# Nanobody mutations at an acyl carrier protein interface

The target is the acyl carrier protein from Rothia: MTETPVNTASLEEFVTQQVIDMGVPASTVKLDAKIDSMGLDSLDVVELTQAVKKQLMIPVKPKDFENAATLQDAVDVIREKAQEK

The starting nanobody, numbered sequentially along its chain, is: EVQLVESGGGVVQPGGSLRLSCAASGFTVSGSILYWYRQAAGIERELIASIIDEGSTRYVDSVKGRFTISRDNSENTMYLQMNSLRAEDTGLYYCAKLSFLDADEYSYGGGHYIVWGQGTLVTVSS

Computed backbone of the complex, before any changes:
């Protein structure tokens, strides 16, 4: 029988999929898109923060994203935080 | 088919060391977000370590400084080096992979899920 294909996740794909799981239409989720243009508010940023902490063990806080304008900016914050000791 | 097979578990005395292996097939470990979990009898699985696609590693406090995750791209295998083992480290150890269904460049319509290995038993006993 046909098996369902499986793809490997990157940090960009993790964040993109997390935003989609939070209810943003997949067609509108792009790394260069502004976070507020996707309808994400401060509660959604908290939810993203919790997923990153819980699933990747990276200790981000909502305040870490205060200067992130795009989704790629948010990914960059997470990646920088992942490298801290 | 994506498959993860753990090995290297066994019985050790407190203070001992073990290295667990997670042999991967159907994907490359170097581009993956991967995990180690453990499960003691009667308890939910606990996430203990992660490695993200560029190689950054994270650990829960209870294993930090004692456990080290690594990977060998030529063998397509992830490892967990466990040192200074304690009785509370006893449990079934699983490697796991974060996966998506039907991923295009910017479209992940199938959601994500975890692919689990079968587990390898570690017993720390005096």
């Amino acid at each position: 029988m046909t098996e369902t294909p499986v793809n490997t996740a990157s940090l960009e794909e993790f964040v993109t999929q997390q935003v989609i799981d939070m209810g943003v239409p997949a067609s509108t989720v792009k790394l260069d898109a502004k976070i507020d243009s996707m309808g994400l508010d401060s509660l959604d940023v908290v939810e993203l923060t919790q997923a990153v902490k819980k699933q990747l063990m990276i200790p981000v806080k909502p305040k870490d994203f205060e200067n992130a304008a795009t989704l790629q900016d948010a990914v960059d914050v997470i990646r920088e935080k992942a490298q801290e000791k | 088919e994506v498959q993860l097979v753990e090995s290297g578990g066994g019985v050790v005395q407190p203070g001992g060391s073990l290295r667990l292996s997670c042999a991967a097939s159907g994907f490359t470990v170097s581009g993956s977000i991967l995990y180690w979990y453990r499960q003691a009898a009667g308890i939910e699985r606990e996430l203990i370590a992660s490695i993200i696609d560029e190689g950054s590693t994270r650990y829960v406090d209870s294993v930090k400084g004692r456990f080290t995750i690594s990977r060998d791209n030529s063998e397509n295998t992830m490892y967990l080096q466990m040192n200074s083992l304690r009785a509370e480290d006893t449990g079934l150890y699983y490697c796991a992979k974060l996966s998506f269904l039907d991923a295009d460049e910017y479209s992940y319509g199938g959601g994500h899920y975890i692919v689990w290995g079968q587990g390898t038993l570690v017993t720390v006993s005096s």

All structures and outcomes here are computed predictions, and none has been tested by experiment.

## Glycine 31 to tryptophan

If we mutate the binder's glycine 31 to tryptophan, do we lose predicted affinity?

Result: Yes, predicted affinity falls, and the starting design remains the incumbent. Gly31, in CDR1, only grazes the target's Thr8 and Ala9, and the mutant cannot be placed reliably on the target. A large indole may not fit beside this target loop, or CDR1 may need glycine's flexibility.

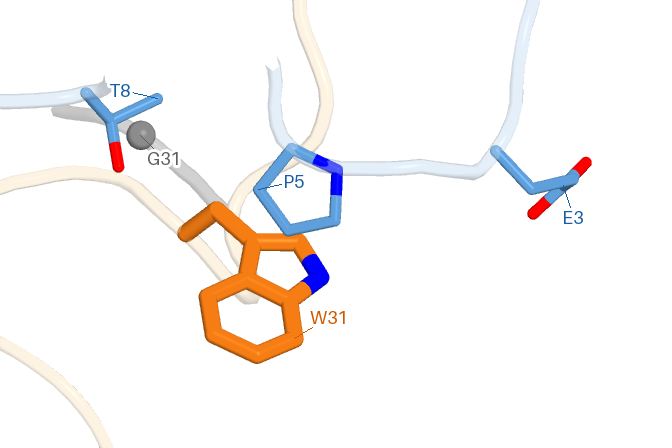
Glycine 31 to tryptophan, with the old residue gray, the new side chain orange, and the target's Glu3, Pro5 and Thr8 blue. Here and below, any dashes link polar atoms that lie close in one sampled model; the text follows the consensus of the predictions, so the two can differ.

## Aspartate 53 to phenylalanine and tyrosine 106 to isoleucine

How does a mutant combining aspartate 53 to phenylalanine with tyrosine 106 to isoleucine stack up against the incumbent on predicted binding?

Result: Behind it, so neither mutation is kept. Asp53, in CDR2, rests against the target's Ser10, hydrogen bonds to its Leu11 backbone and forms a salt bridge with its Arg79. The binder's Tyr106, in CDR3, has no stable contact. Phenylalanine cannot supply those polar bonds, which could explain why the mutant finds no convincing position, but the two mutations are not separated here.

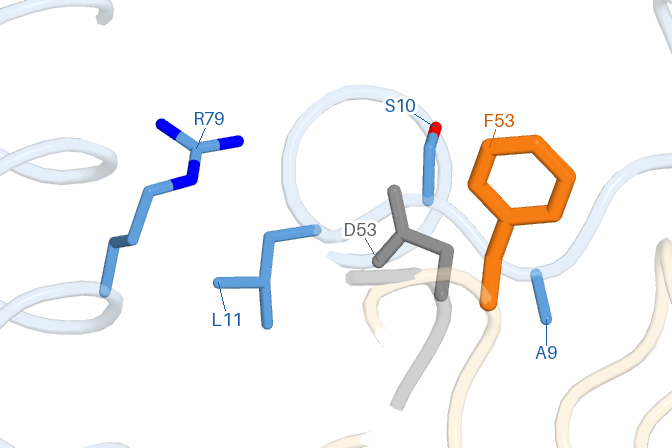
Aspartate 53 to phenylalanine, with the target's Ala9, Ser10, Leu11 and Arg79.

## Serine 32 to asparagine

Is serine 32 to asparagine predicted to strengthen or weaken binding?

Result: It is predicted to strengthen binding, and the mutant becomes the incumbent. Ser32, in CDR1, only brushes the target's Thr8 and Ala9, whereas asparagine packs against Thr8 and hydrogen bonds to the Ala9 backbone. The binder's neighboring Ile33 also gains a backbone-to-backbone hydrogen bond with that alanine. The longer amide side chain seems to reach a loop that serine's hydroxyl cannot hold.

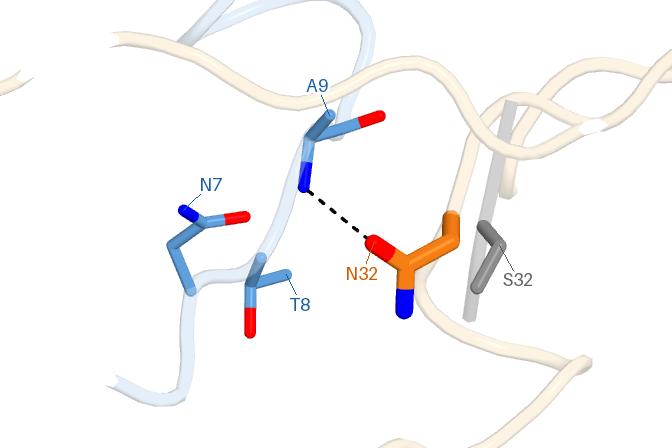
Serine 32 to asparagine, beside the target's Asn7, Thr8 and Ala9.

## Phenylalanine 100 to tyrosine

How should phenylalanine 100 to tyrosine be ranked against the incumbent in predicted binding?

Result: Level with it, and Phe100 stays. This CDR3 ring lies against the target's Ala9, Glu13, Phe14 and Gln17, while tyrosine keeps only the first two. Elsewhere, binder Tyr35 gains packing with target Leu56, and binder His112 with target Gln17, which may offset the loss.

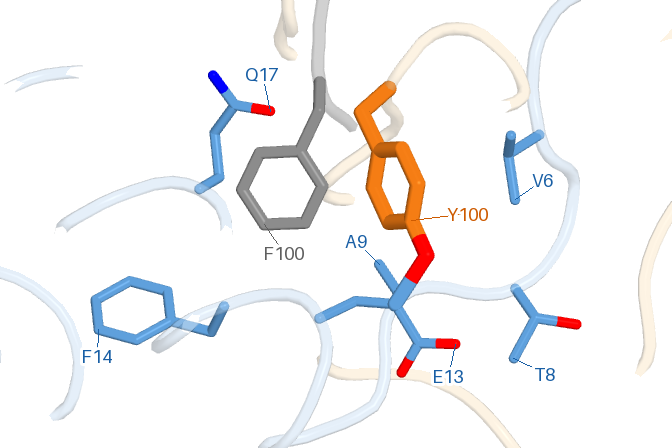
Phenylalanine 100 to tyrosine, among target residues including Ala9, Glu13, Phe14 and Gln17.

## Glutamate 54 to aspartate

If we mutate glutamate 54 to aspartate, do we lose predicted affinity?

Result: No, we gain a great deal in the prediction, and this mutant takes over as the incumbent. Glu54, in CDR2, simply leans on the target's Arg79 in the previous incumbent. Aspartate forms a salt bridge with that arginine and a hydrogen bond to target Gln83. The charge is unchanged, so a side chain one carbon shorter probably positions the carboxylate better against this helix. The binder's Arg58 also trades packing with target Pro59 for Ala82.

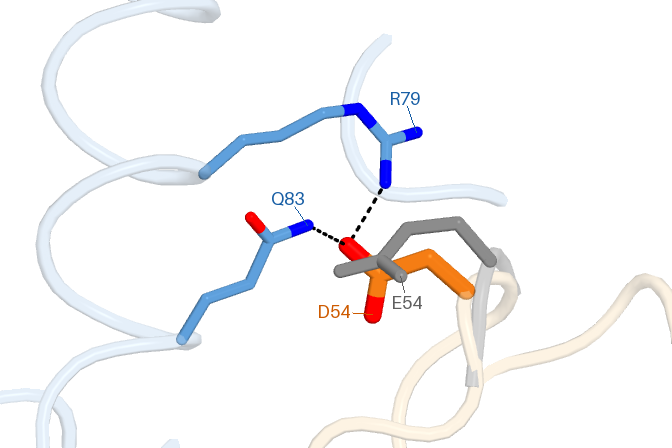
Glutamate 54 to aspartate, with the target's Arg79 and Gln83.

## Glycine 110 to asparagine

How does glycine 110 to asparagine compare with the incumbent on modelled binding?

Result: Roughly level, so the incumbent stands. Gly110, in CDR3, has no lasting contact, and asparagine only skims the target's Gln17 and Asp21. The added amide appears to find no firm partner.

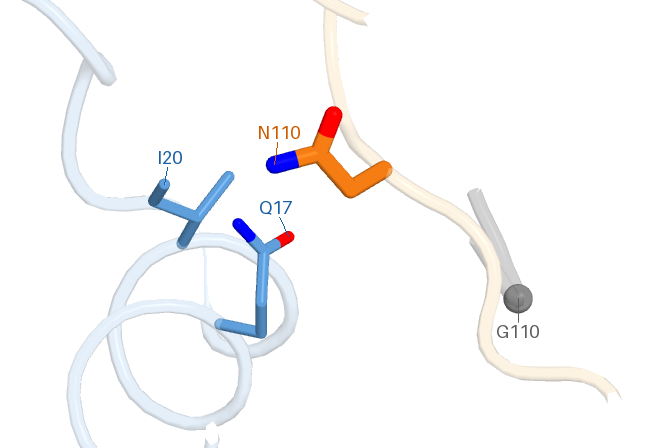
Glycine 110 to asparagine near the target's Gln17 and Ile20, with the old binder laid onto the new pose.

## Asparagine 32 to serine

Is returning asparagine 32 to serine predicted to strengthen or weaken binding?

Result: It is predicted to weaken binding, so Asn32 is retained. Serine gives up the packing against target Thr8 and the hydrogen bond to the Ala9 backbone, leaving only a glancing touch on Ala9. The hold on this loop apparently still matters with Asp54 in the binder.

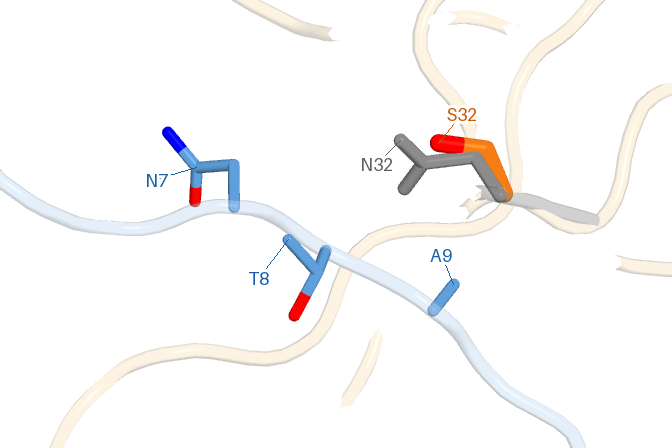
Asparagine 32 to serine, beside the target's Asn7, Thr8 and Ala9.

## Isoleucine 33 to leucine

Where should isoleucine 33 to leucine rank against the incumbent in predicted binding?

Result: Far below it, and Ile33 stays. This CDR1 residue packs against the target's Ala9, Ser10, Phe14 and Leu56 and shares a backbone hydrogen bond with Ala9. Leucine loses that bond and the Leu56 contact, and binder Asn32 loses its packing with target Thr8. The two side chains are equal in size and both hydrophobic, so shape is the likely cause: isoleucine branches closer to the backbone and may help set its position.

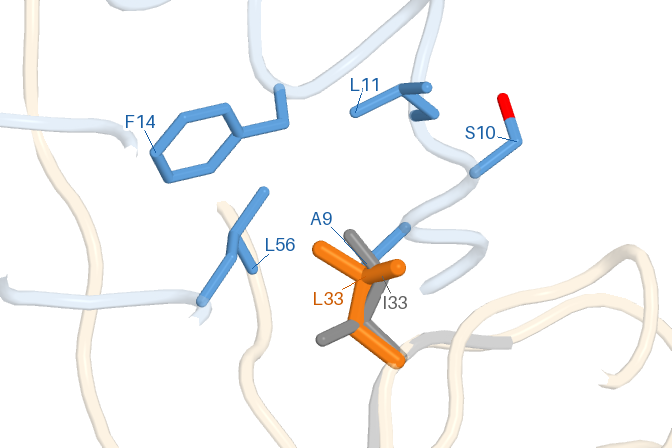
Isoleucine 33 to leucine, among the target's Ala9, Ser10, Leu11, Phe14 and Leu56.

## Tyrosine 106 to arginine

If we mutate tyrosine 106 to arginine, is affinity expected to drop?

Result: No, predicted affinity is kept, and the incumbent is unchanged. Tyr106 hardly reaches the target's Ser27, while arginine forms a salt bridge with target Glu13 and packs against Gln17 and Ile20. The new contacts bring no clear benefit, perhaps because ordering a flexible, charged side chain and removing its water costs about as much as they return.

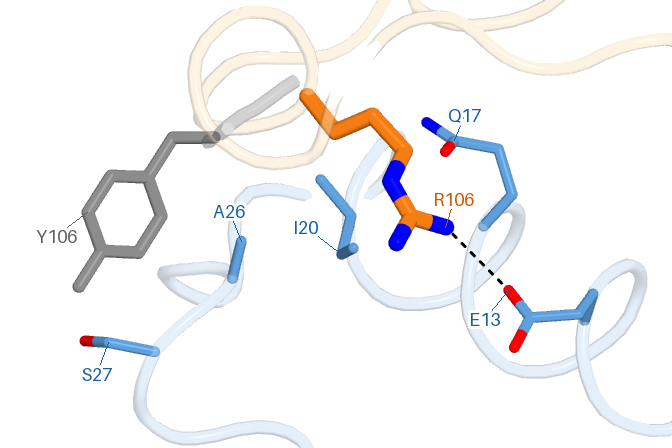
Tyrosine 106 to arginine, with the target's Glu13, Gln17, Ile20, Ala26 and Ser27.

## Leucine 101 to glycine

How does leucine 101 to glycine stack up against the incumbent on computed binding?

Result: About even, and the mutation is not carried forward. Neither residue makes a persistent target contact from this CDR3 position, so the leucine side chain probably adds little to the interface.

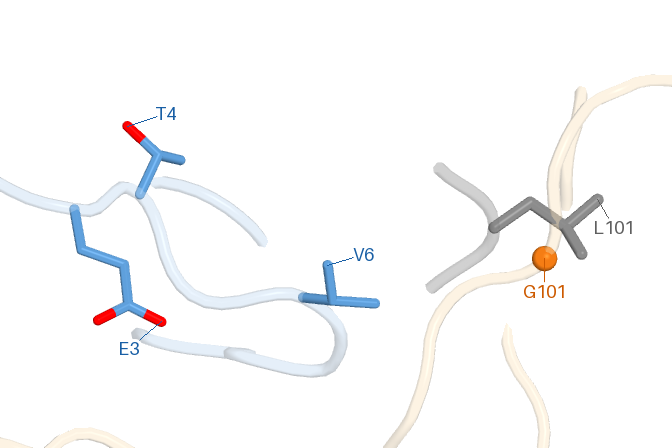
Leucine 101 to glycine, with the target's Glu3, Thr4 and Val6.

## Serine 99 to glutamate and glycine 110 to asparagine

Are serine 99 to glutamate and glycine 110 to asparagine together predicted to strengthen or weaken binding?

Result: They are predicted to weaken it, and both are set aside. Neither original CDR3 residue engages the target steadily. Glu99 now packs against target Asn7, and Asn110 grazes target Asp21. Since Asn110 alone is neutral, suspicion falls on the glutamate or the combination. The contacts do not explain the loss, though extra negative charge may be unwelcome on an acidic target.

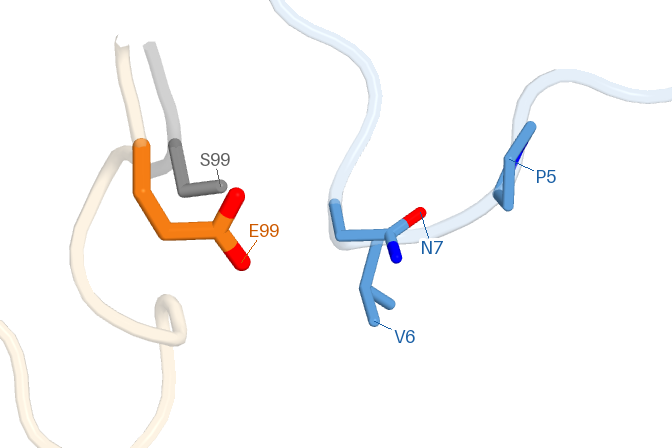
Serine 99 to glutamate, beside the target's Pro5, Val6 and Asn7.

## Tyrosine 35 to threonine and arginine 58 to leucine

How should a mutant with tyrosine 35 to threonine and arginine 58 to leucine be ranked in predicted binding?

Result: Below the incumbent, which stays. Arg58, in CDR2, packs against the target's Met57, Ile58 and Ala82 and hydrogen bonds to its backbone at Lys81, Ala82 and Glu84. Leucine preserves the packing but cannot donate those bonds. In CDR1, threonine loses Tyr35's faint contact with target Gln55 and Leu56, while the binder's framework Leu47 gains packing with Gln55. The missing hydrogen bonds are a plausible cause, although neither mutation is tested alone.

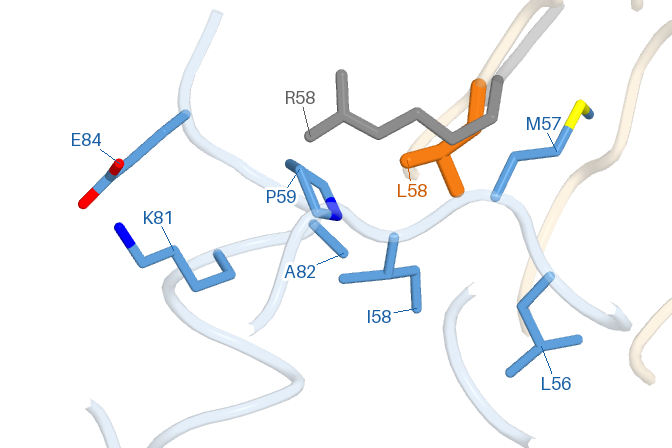
Arginine 58 to leucine, with target residues including Met57, Ile58, Lys81, Ala82 and Glu84.

## Aspartate 53 to valine and lysine 97 to alanine

If we mutate aspartate 53 to valine and lysine 97 to alanine, do we lose predicted affinity?

Result: Yes, predicted affinity falls steeply, and the incumbent holds. The mutant has no dependable placement on the target. Valine cannot reproduce Asp53's bonds to target Leu11 and Arg79, and alanine removes the CDR3 amine that hydrogen bonds to the backbone of target Asn7. Either loss, or both, could be responsible.

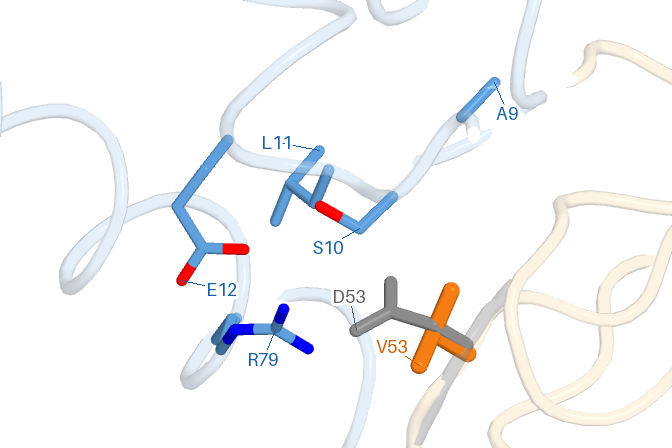
Aspartate 53 to valine, laid onto the earlier design's pose, with the target's Ala9 to Glu12 and Arg79.

## Serine 107 to lysine

How does serine 107 to lysine fare against the incumbent on predicted binding?

Result: Roughly level, and Ser107 remains. The serine, in CDR3, has no regular target partner, and lysine makes only marginal contact with target Ala26. A positive charge without a partner seems to offer little, even against an acidic protein.

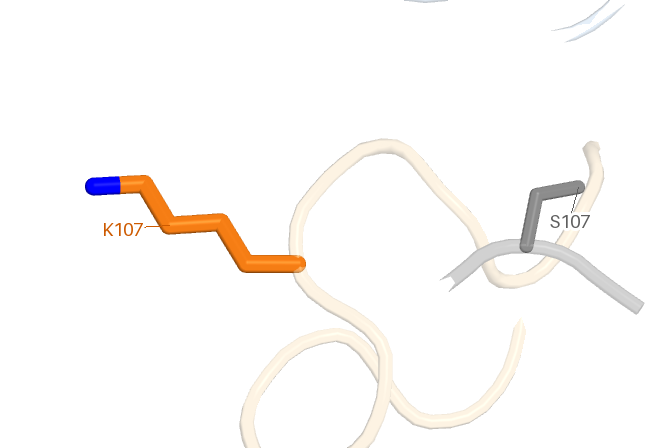
Serine 107 to lysine, with the old binder laid onto the new pose and no target residue close enough to draw.

## Phenylalanine 27 to tyrosine

Is phenylalanine 27 to tyrosine predicted to strengthen or weaken binding?

Result: Neither; predicted binding stays about the same, and the incumbent is kept. Phe27, in CDR1, makes no sustained contact, and tyrosine just brushes the target's Asn7. The extra hydroxyl is probably too peripheral to matter.

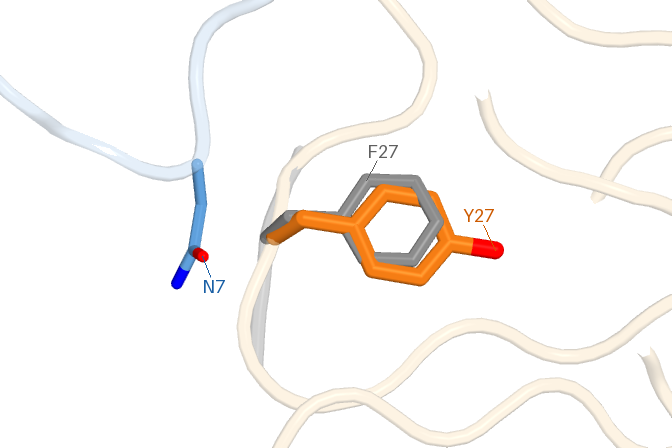
Phenylalanine 27 to tyrosine, with the target's Asn7.

## Aspartate 53 to proline

How should aspartate 53 to proline be ranked against the incumbent in modelled binding?

Result: Far below it, so Asp53 stays. No reliable complex emerges. Proline has no carboxylate for the target's Leu11 backbone or Arg79, and it may also distort CDR2. All three mutants lacking Asp53 lose a well-defined placement, and this one isolates the position. That suggests its polar bonds outweigh any repulsion from the target's nearby Glu12.

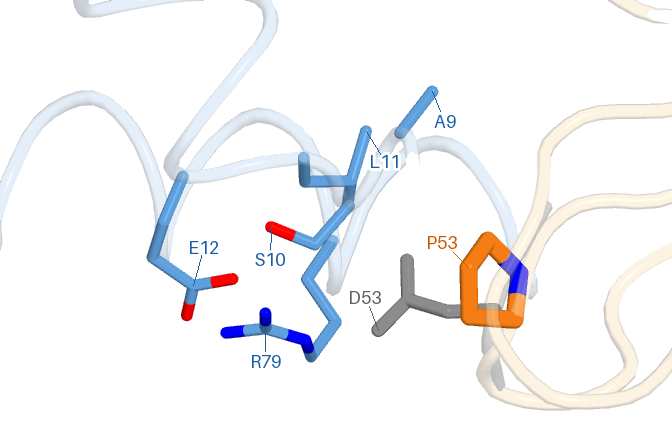
Aspartate 53 to proline, with the target's Ala9 to Glu12 and Arg79.

## Leucine 98 to phenylalanine and glycine 110 to asparagine

If we mutate leucine 98 to phenylalanine and glycine 110 to asparagine, do we lose predicted affinity?

Result: No, predicted affinity rises, and both mutations enter the incumbent. Leu98, in CDR3, packs only against target Phe14, whereas the broader aromatic ring also reaches Ala9 and Glu13. Binder Asn110 has no steady contact and is neutral alone, so Phe98 is the likelier contributor, though it is not tested by itself.

The binder also shifts on the target. Its Gly26 backbone gains a hydrogen bond to target Asn7, its Tyr35 packs against target Leu56, and its Phe100 reaches target Thr16. Meanwhile, its Ile33 and Phe100 stop packing against target Ala9. Some of the benefit may come from this rearrangement.

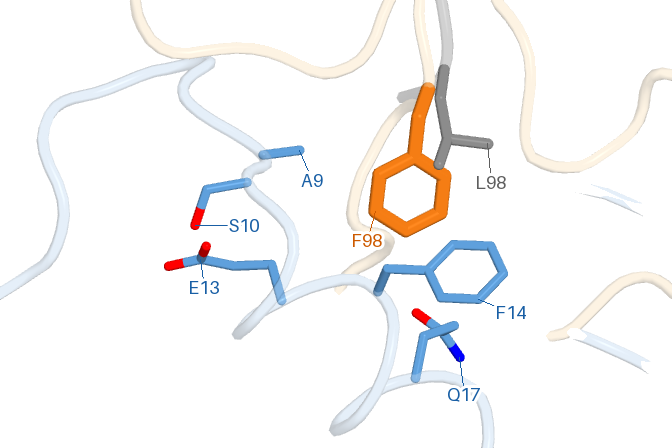
Leucine 98 to phenylalanine, among the target's Ala9, Ser10, Glu13, Phe14 and Gln17.

## Serine 56 to leucine

How does serine 56 to leucine stack up against the incumbent on predicted binding?

Result: Far behind it, and the mutation is dropped. Ser56, in CDR2, sits against target Ala82, and leucine extends that packing to Gln83. However, binder Asp54 loses its hydrogen bond to that glutamine. Binder Arg58 loses its bond to the target's Met57 backbone and its packing with Ala82, meeting Pro59 instead. The bulkier side chain appears to crowd its neighbors away from their partners.

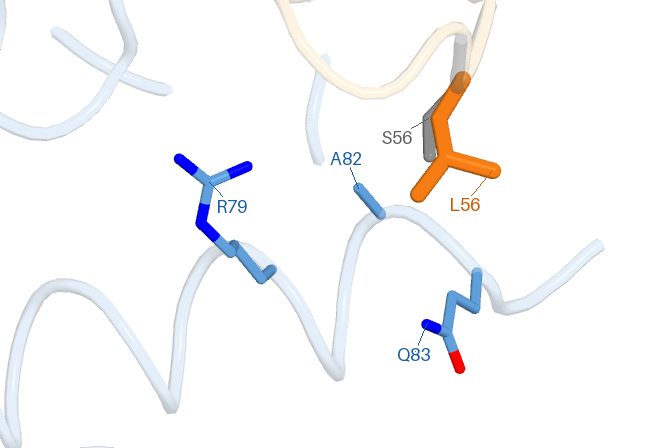
Serine 56 to leucine, beside the target's Arg79, Ala82 and Gln83.

## Leucine 101 to aspartate and isoleucine 114 to arginine

Are leucine 101 to aspartate and isoleucine 114 to arginine together predicted to strengthen or weaken binding?

Result: They are predicted to weaken it, and neither is adopted. In CDR3, Asp101 loses leucine's slight contact with target Gln17, while Arg114 hydrogen bonds to target Gln55 where isoleucine has no stable partner. The binder's Ile52, Lys97 and Tyr108 also gain packing with the target's Leu56, Asn7 and Ile20, respectively. These contacts do not account for the decline, and neither mutation can be singled out.

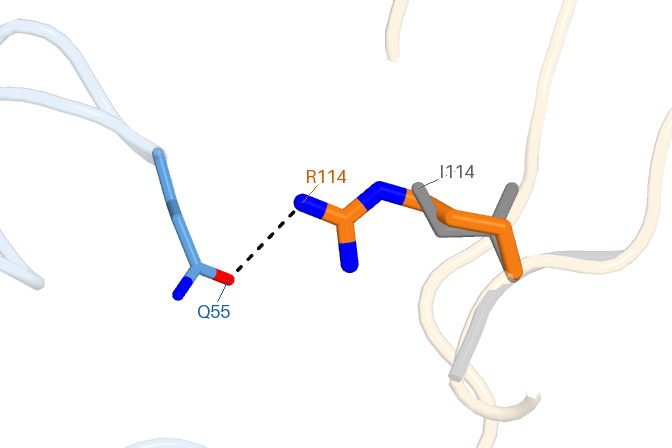
Isoleucine 114 to arginine, with the target's Gln55.

## What this target wants from a binder

The best design overall carries serine 32 to asparagine, glutamate 54 to aspartate, leucine 98 to phenylalanine and glycine 110 to asparagine. Its predicted binding is far better than that of the start, and its interface is modelled with confidence.

Its sequence is: EVQLVESGGGVVQPGGSLRLSCAASGFTVSGNILYWYRQAAGIERELIASIIDDGSTRYVDSVKGRFTISRDNSENTMYLQMNSLRAEDTGLYYCAKFSFLDADEYSYGNGHYIVWGQGTLVTVSS

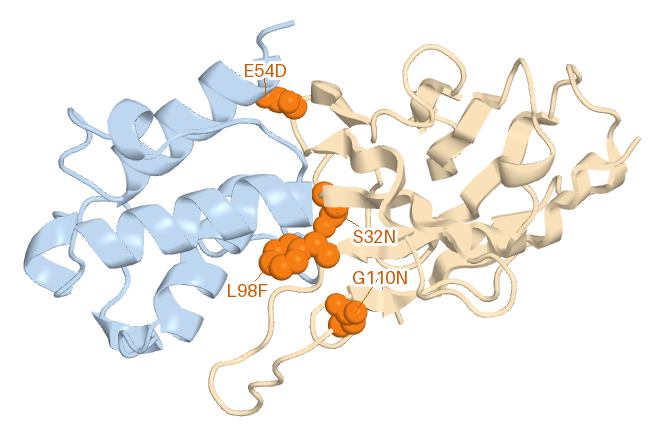
The whole final complex, with the target pale blue, the binder pale orange, and side chains that differ from the start as orange spheres.

The predictions favor a binder that holds the target's Asn7 to Ser10 loop through its backbone, using an amide at binder position 32, the backbone of Ile33 and the amine of Lys97. Beside this loop, they favor closely fitted hydrophobic side chains: isoleucine at 33 against target Phe14 and Leu56, and aromatic rings at 98 and 100 along the target helix bearing Glu13, Phe14 and Gln17.

In CDR2, they favor aspartates at 53 and 54 around target Arg79, a small residue at 56, and probably arginine at 58 to bond with the backbone near the target's C-terminus.

They disfavor bulk at binder positions 31 and 56, leucine at 33, and loss of the carboxylate at 53. Single mutations at the peripheral positions 27, 101, 106, 107 and 110 leave predicted binding about the same, and extra packing appears to be a poor trade when it displaces existing hydrogen bonds.